Designing a Nanobody Against a Mur Ligase Domain

An arginine on a helix near the target's C-terminus stands out at this site, facing both acidic and basic side chains of the nanobody binder. The target is a Mur ligase family, glutamate ligase domain protein from Ecdysozoa. All structures and binding effects described here are computed, and none is measured in a laboratory.

Target sequence: MLAVAAVVQSLGLDLSKLPLALENFGVTKGRGSIHKAKYNGKCVHLIDDFYNANPASMKAAIRTLGTYSNRRKVALLGDMLELGNESVMFHTKLLDFIIECGTNKVYAVGKFMLELYRILPSNIKGTHFSDTNQPKSDLSNIVQNNDVILVKGSRGMEMNLIVQRFIVEY

Starting nanobody: EVQLVESGGGLVQTGDSLRLSCAASGSLSSNVLMAWFRQAPGKQRELVARVESDGDTGYADFAKVRFTISRDTAKQTVYLQMSSLRPEDTAVYYCAVIQGVYKYWGQGTQVTVSS

The predicted pose of the binder on its target:
Amino acid sequence: MLAVAAVVQSLGLDLSKLPLALENFGVTKGRGSIHKAKYNGKCVHLIDDFYNANPASMKAAIRTLGTYSNRRKVALLGDMLELGNESVMFHTKLLDFIIECGTNKVYAVGKFMLELYRILPSNIKGTHFSDTNQPKSDLSNIVQNNDVILVKGSRGMEMNLIVQRFIVEY
Amino acid sequence: EVQLVESGGGLVQTGDSLRLSCAASGSLSSNVLMAWFRQAPGKQRELVARVESDGDTGYADFAKVRFTISRDTAKQTVYLQMSSLRPEDTAVYYCAVIQGVYKYWGQGTQVTVSS
Repeated sequence: MLAVAAVVQSLGLDLSKLPLALENFGVTKGRGSIHKAKYNGKCVHLIDDFYNANPASMKAAIRTLGTYSNRRKVALLGDMLELGNESVMFHTKLLDFIIECGTNKVYAVGKFMLELYRILPSNIKGTHFSDTNQPKSDLSNIVQNNDVILVKGSRGMEMNLIVQRFIVEY
Repeated sequence: EVQLVESGGGLVQTGDSLRLSCAASGSLSSNVLMAWFRQAPGKQRELVARVESDGDTGYADFAKVRFTISRDTAKQTVYLQMSSLRPEDTAVYYCAVIQGVYKYWGQGTQVTVSS
């Protein structure tokens, strides 16, 4: 999927239209599709990239979110599990990437993401949640009409439960 | 690949109760969301109630008092208990299963509530 994005960019195409281009080609392997979704009357777009998360896939997903330059970009990020003694460092190092890619709001889920949350600049700092139950109940405060939303974390964080809330209402 | 079969609809009187059932089959994960929707003639399909894999439920405002959603995970079945039915509840009721980003629909079952 990253190779397709690089090819699109090298051809001088507008990266903000990349999800439409991928949709038109029917490419879904290795990169999530964008899905229309709805919550409480608000129309949003979900990036379907909630596969198991590691530092590389998380950075790639944040970069993909950043390609939507004309929309508010919201990231709901859950812990990357099984990273061992360097877990805190892997989470906090996402900060520079998040800022570089123009993310507008970050919501954090889990104990390692708490450490990233603590260092977020105030202008992009959302809320920290200990698990997925609270963001599921607080989506009306998280989303705005026309948002592009990334939901991603390790499989054990069950971030798919948040995604299903958006899909059921659409 | 996922199939949903609703049952329990019919013609009833105002004030009656009905219980809808939906049996799901096929390749389902254990953490799917199950839901009931309804569509009255000339109206858009609307969510009635949802139940998640952890038992969490949610209801549309019109359903909060009179309807109860429940599920039997072992049978892969979702139920909608409807009480104190009113003529405005007349609609085709659809079962839905959400698995990740995919939504699957049943064929629908008609509920008609006469005055």

Numbering runs sequentially along each chain and follows no antibody scheme. In the starting design, the first running best, the binder's CDR2 residues Glu52, Asp54 and Asp56 face target Lys136 and Arg165. Binder Leu33, Phe37 and Ile98 gather around target Val168, while binder Val101 and Lys103 meet target Ile167.

Design 1. What does I98T, in the binder's CDR3, do? Result: Predicted binding is far weaker. Ile98 rests against target Gln164, Ile167 and Val168, whereas the threonine design has no reliable binding pose. Threonine keeps the branched shape but brings a hydroxyl to a largely nonpolar surface, and burying that group without a partner is a likely cost.

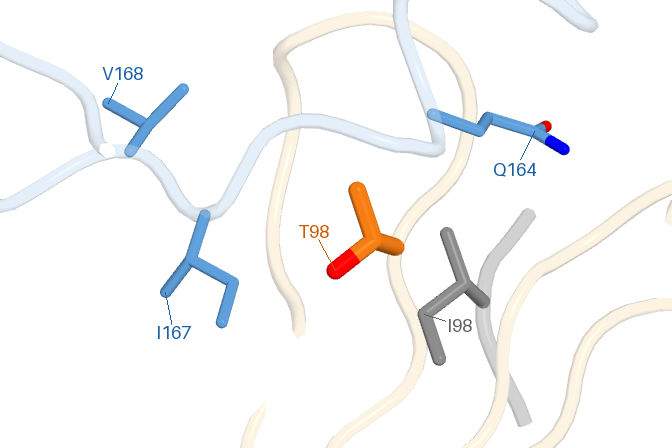
I98T beside target Gln164, Ile167 and Val168, with the old side chain in gray, the new one in orange and target residues in blue. Only one of the repeated predictions is pictured each time, with dashes for its possible hydrogen bonds; the description keeps to bonds found in a majority of the models.

Design 2. How does I98V fare at the same position? Result: Predicted affinity increases, and this design becomes the running best. Val98 touches the same target residues as isoleucine: Gln164, Ile167 and Val168. Being one carbon smaller, it may sit more comfortably against the helix. Valine and threonine are nearly identical in shape, so their contrast suggests that nonpolar character matters here.

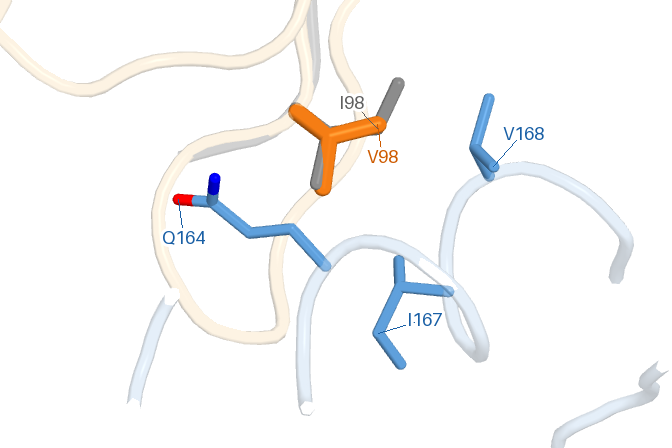
I98V with target Gln164, Ile167 and Val168.

Design 3. What happens when D56N removes a charge from CDR2? Result: Predicted binding is about the same, and the edit is not kept. The salt bridge from binder Asp56 to target Arg165 becomes a hydrogen bond. Elsewhere, binder Gly100 loses its backbone hydrogen bond to target Gln164, and CDR3 loses some packing against target Ile167. A neutral polar partner for the arginine appears sufficient in this design.

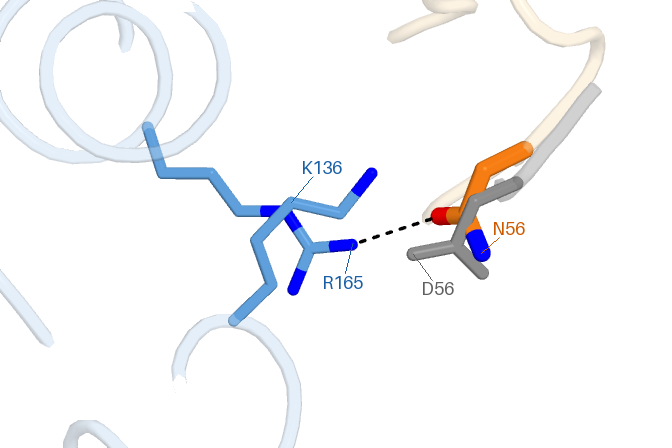
D56N with target Lys136 and Arg165.

Design 4. What follows from V98M, which lengthens this CDR3 side chain? Result: The design is predicted to bind far worse. Valine's fit against target Gln164, Ile167 and Val168 gives way to a complex that cannot be placed with confidence. Methionine is nonpolar but long and flexible, which suggests that the position needs compactness as well as hydrophobicity.

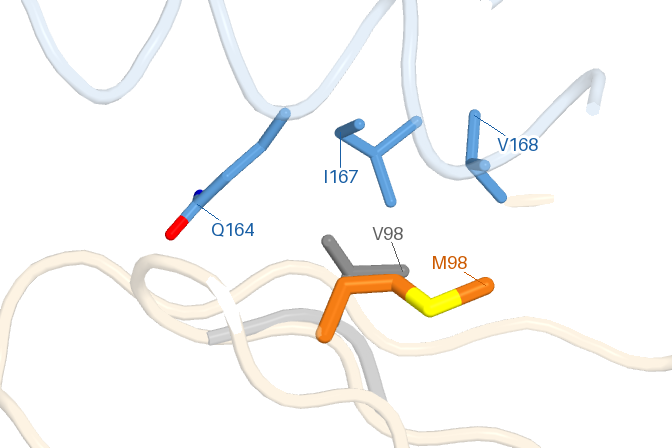
V98M laid onto the earlier pose, with target Gln164, Ile167 and Val168.

Design 5. How does an aromatic ring in CDR2, D56F, compare? Result: It underperforms the running best in silico. Phe56 lies against target Arg165 in place of the salt bridge, and binder Glu52, Gly100 and Lys103 each give up some contact. A ring can stack on arginine, but that seems a poor substitute here for the polar bond that aspartate or asparagine supplies.

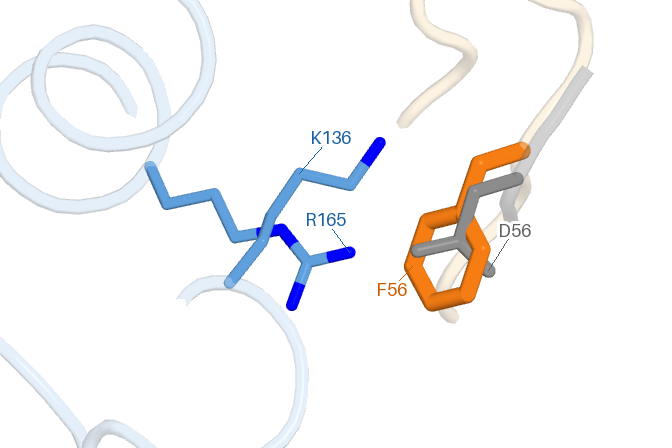
D56F with target Lys136 and Arg165.

Design 6. What is the effect of V32T in CDR1? Result: The edit is predicted to weaken binding. Both valine and threonine only graze target Gln164, so direct contacts do not explain the difference. Binder Gly100 loses its bond to target Gln164, and binder Val101 leaves target Ile167. An indirect effect on loop shape is possible, although the same losses are tolerated in design 3.

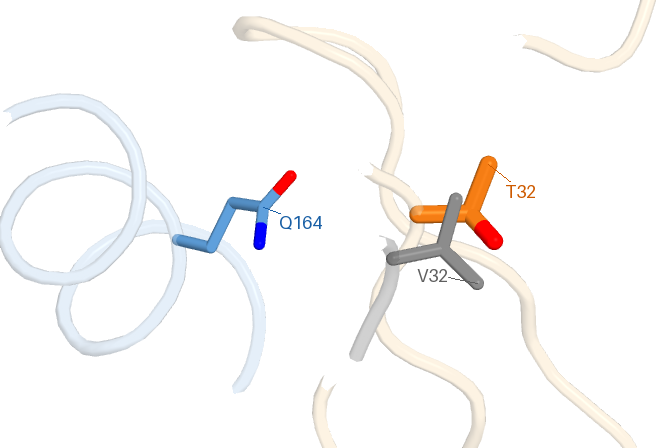
V32T with target Gln164.

Design 7. Where does K103T, in CDR3, leave the binder? Result: Predicted affinity decreases sharply. Lys103 hydrogen-bonds to the backbone of target Ile167 and Val168 and leans on Ile167, but no dependable pose emerges with threonine. Lysine's long, positive side chain suits the exposed carbonyl oxygens at the end of a helix, and threonine probably cannot reach them.

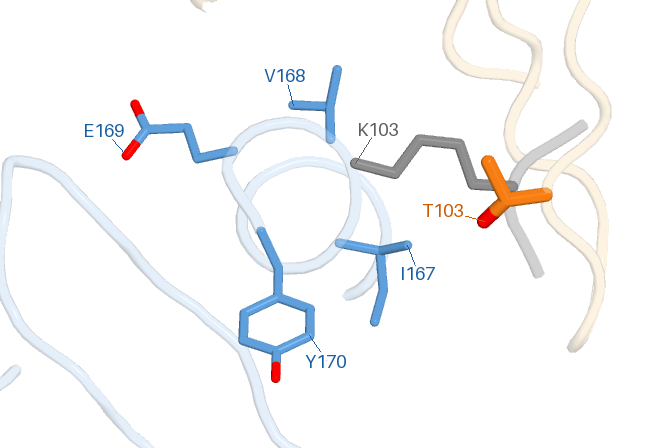
K103T laid onto the earlier pose, with target Ile167, Val168, Glu169 and Tyr170.

Design 8. What does shortening a CDR2 acid with E52D do? Result: Predicted binding is stronger, and E52D joins I98V in the running best. Asp52 keeps the salt bridges to target Lys136 and Arg165 without glutamate's packing against the arginine. Binder Asp56 now touches target Lys136, although binder Asp54 nears the like-charged target Glu158 and binder Gly100 loses its hydrogen bond. The shorter acid may hold the same charge pairs with less flexibility to give up.

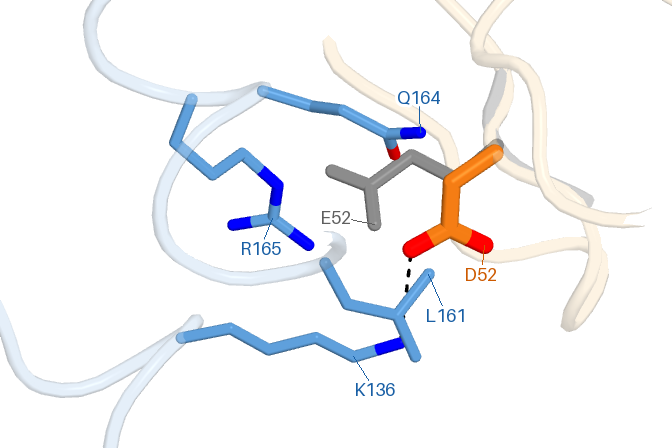
E52D with target Lys136, Leu161, Gln164 and Arg165.

Design 9. How does D52M/K103Y, spanning CDR2 and CDR3, perform? Result: It is predicted to bind far worse, with no trustworthy pose. Methionine cannot form Asp52's salt bridges to target Lys136 and Arg165. Tyrosine is unlikely to reproduce Lys103's bonds to the target backbone, which in the running best reach Ile167, Val168 and Tyr170. Either edit, or both, could be responsible.

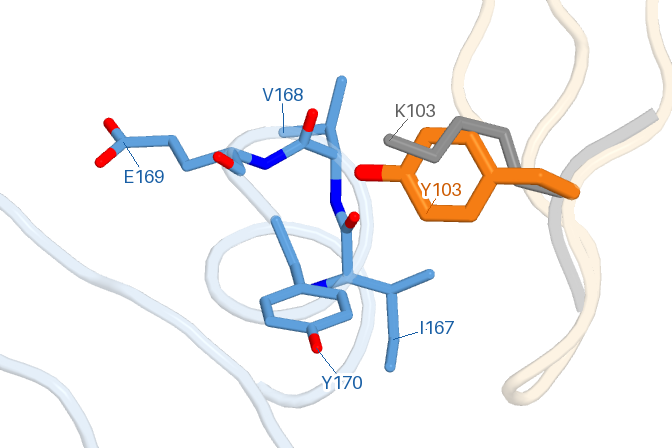
K103Y laid onto the earlier pose, with target Ile167, Val168, Glu169 and Tyr170.

Design 10. What if V101K places a positive charge in CDR3? Result: Predicted affinity decreases. Val101 nestles among target His35, Asp48, Phe50 and Ile167, whereas lysine touches only Asp48 and forms a salt bridge with it. The new charge pair apparently does not repay the loss of broader packing.

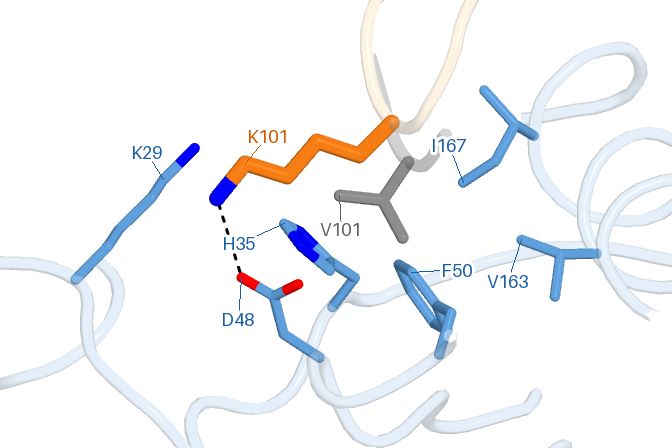
V101K with target Lys29, His35, Asp48, Phe50, Val163 and Ile167.

Design 11. How does N31D, in CDR1, compare with the running best? Result: Predicted affinity is essentially unchanged, so the running best stands. Asn31 makes backbone hydrogen bonds with target Asn160 and Gln164. Asp31 keeps the backbone bond with Gln164 and still hydrogen-bonds to Asn160, so these similarly shaped residues seem to do much the same job.

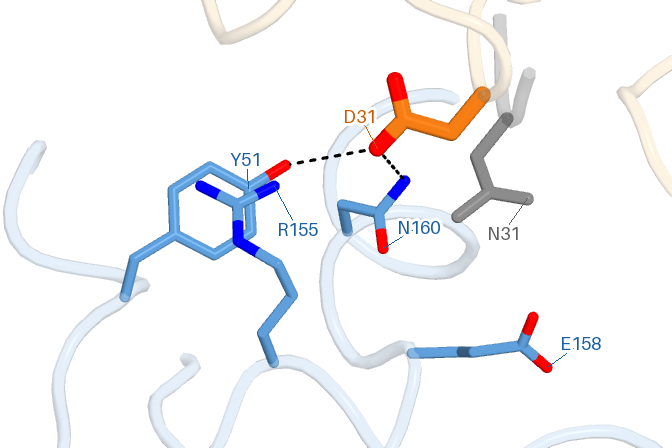
N31D with target Tyr51, Arg155, Glu158 and Asn160.

Design 12. What comes of Y102F, which removes a hydroxyl from CDR3? Result: Predicted binding is much weaker, and the pose becomes uncertain. Tyr102 only brushes target Ile167, so its interface contacts do not account for this. The hydroxyl might help support the binder's own loop structure.

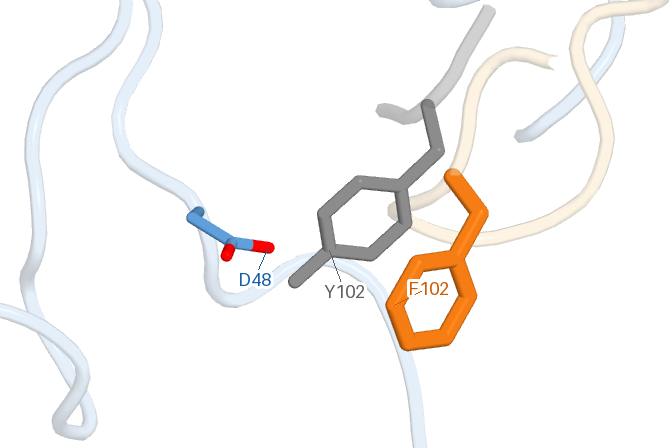
Y102F laid onto the earlier pose, with target Asp48.

Design 13. What does a smaller side chain in CDR1, L33V, change? Result: The design underperforms by a wide margin in silico. Val33 still meets target Gln164 and Val168, as leucine does, but binder framework residue Phe37 loses contact with Val168. Other contacts rearrange, with binder Asn31, Leu47 and Asp52 settling against target Leu161, Glu169 and Arg165, respectively. Leucine's extra reach may be needed to seat the helix against the framework.

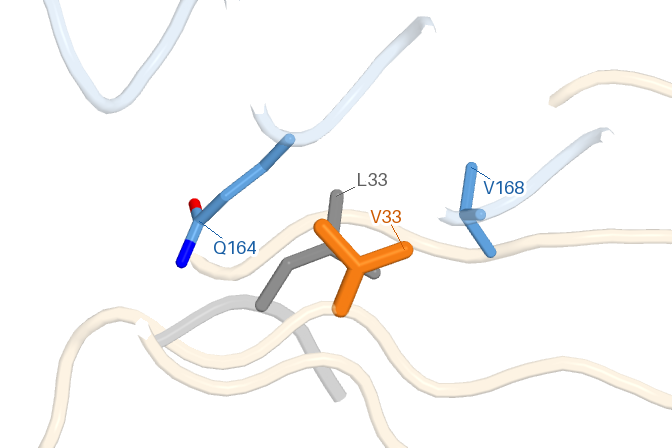
L33V with target Gln164 and Val168.

Design 14. How does A35S/R50Q, in CDR1 and CDR2, fare? Result: The pair is predicted to weaken binding greatly and yields no reliable pose. Binder Ala35 scarcely reaches target Val168, while binder Arg50 lies against target Arg165 despite their like charges. Any relief of that repulsion may be outweighed by lost arginine packing or by a new hydroxyl near the target valine, but the two edits cannot be separated.

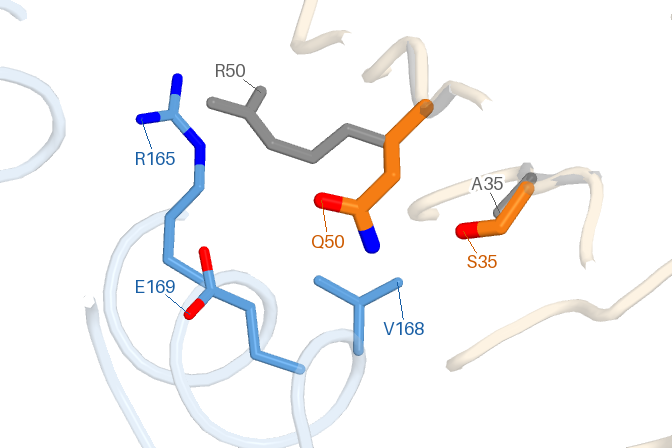
A35S/R50Q laid onto the earlier pose, with target Arg165, Val168 and Glu169.

Design 15. What happens with N31D/D54S, in CDR1 and CDR2? Result: This design outperforms the running best in silico, and both edits are carried forward. Asp31 bonds to target Asn160 and Gln164 as in design 11. Ser54 replaces a salt bridge to target Lys136 with a hydrogen bond and removes the like charge near target Glu158, while binder Asp52 loses its bridge to target Arg165. Since N31D alone makes no clear difference, the gain probably comes from D54S easing repulsion, perhaps with help from Asp31.

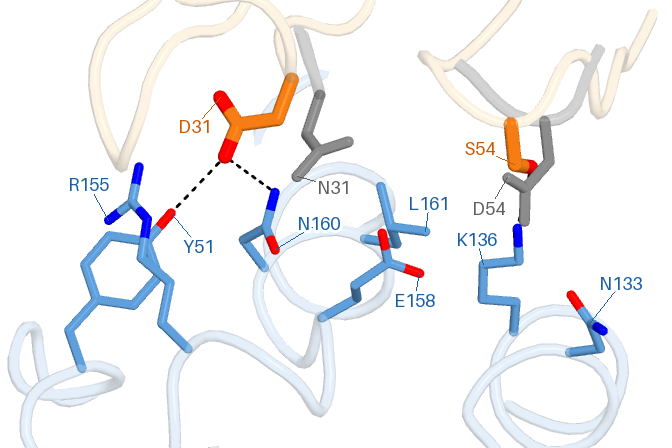
N31D/D54S with target residues including Lys136, Glu158, Asn160 and Leu161.

Design 16. What do two CDR3 edits, V98F/K103S, do together? Result: Predicted affinity decreases steeply, and no convincing pose is found. Phenylalanine may crowd the spot where Val98 meets target Gln164, Ile167 and Val168. Serine is probably too short for Lys103's bonds to the backbone of target Ile167, Val168 and Tyr170. Both readings agree with earlier designs, though neither is isolated here.

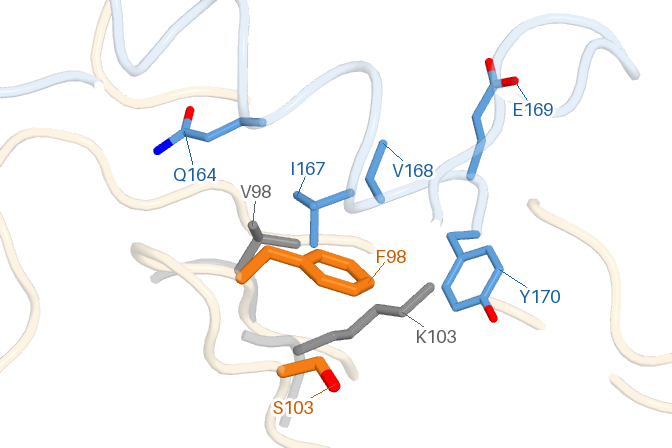
V98F/K103S laid onto the earlier pose, with target Gln164 and Ile167 through Tyr170.

Design 17. How does the binder respond to V32T/D56Q, in CDR1 and CDR2? Result: It is predicted to bind much worse, and its placement is uncertain. Binder Val32 only skims target Gln164, whereas binder Asp56 touches target Lys136 and forms a salt bridge with target Arg165. The longer, neutral glutamine may disrupt that arrangement, but V32T underperforms alone in design 6, so D56Q cannot take all the blame.

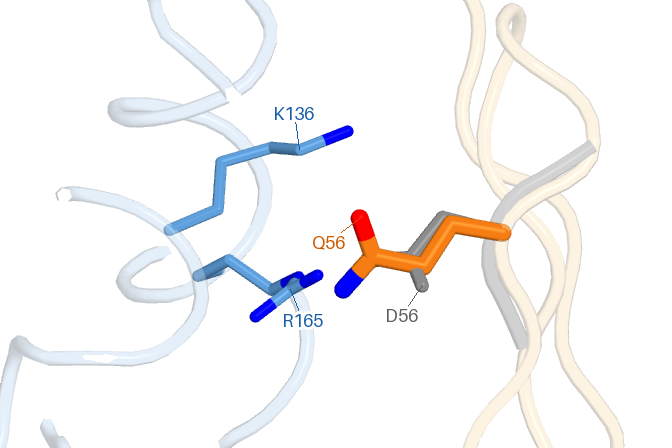
D56Q laid onto the earlier pose, with target Lys136 and Arg165.

Design 18. What is the effect of D56S in CDR2? Result: Predicted binding is far weaker. Asp56's contacts with target Lys136 and Arg165 disappear, serine finds no lasting partner, and the pose shifts. Serine may be too short to bond to the arginine as asparagine does in design 3. The position may also matter more now that binder Asp52 no longer pairs with that arginine.

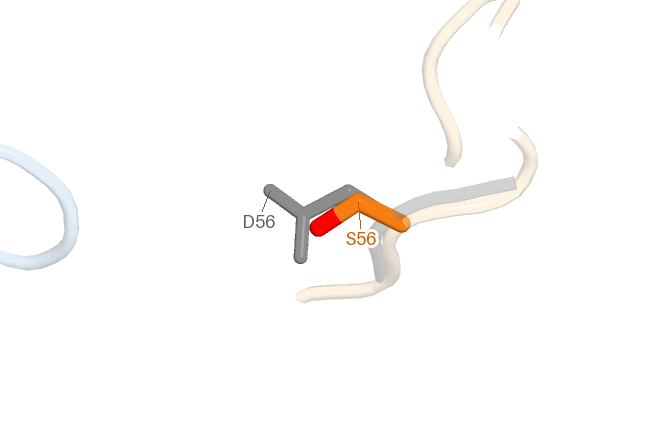
D56S with the old binder laid onto the new pose and no target residue near enough to draw.

The overall best is design 15, which carries N31D/E52D/D54S/I98V. It is predicted to bind far better than the starting nanobody, and its modelled interface is moderately confident.

Final nanobody: EVQLVESGGGLVQTGDSLRLSCAASGSLSSDVLMAWFRQAPGKQRELVARVDSSGDTGYADFAKVRFTISRDTAKQTVYLQMSSLRPEDTAVYYCAVVQGVYKYWGQGTQVTVSS

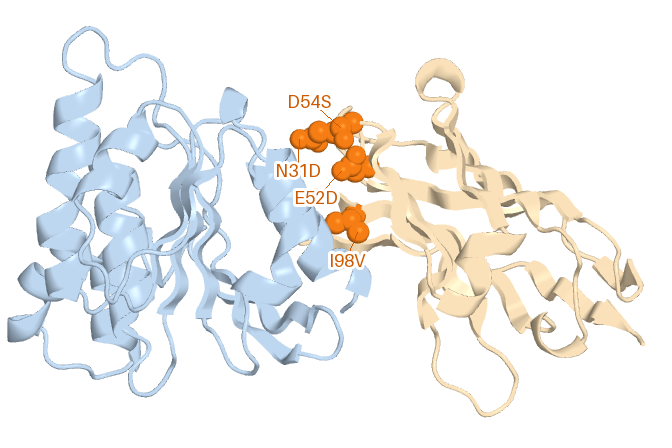
The whole final complex, with the target in pale blue, the binder in pale orange and side chains that differ from the start as orange spheres.

Against this target, the predictions favor closely fitted nonpolar side chains along the helix bearing Gln164, Ile167 and Val168. On the binder, that means a compact valine at 98 and leucine at 33, alongside framework Phe37. They also favor valine at binder position 101, against target His35, Asp48 and Ile167, and a long, positive lysine at binder position 103 to reach the target backbone at the helix end.

Opposite target Lys136 and Arg165, the predictions favor short acids at binder positions 52 and 56, with asparagine tolerated at 56 in an earlier design. Neutral serine is preferred at binder position 54, near target Glu158, at least together with binder Asp31.

The predictions argue against a polar or longer side chain at binder position 98, shorter ones at 33 and 103, lysine at 101, and serine or phenylalanine at 56. They also favor leaving binder Val32 and Tyr102 alone, even though both hardly touch the target.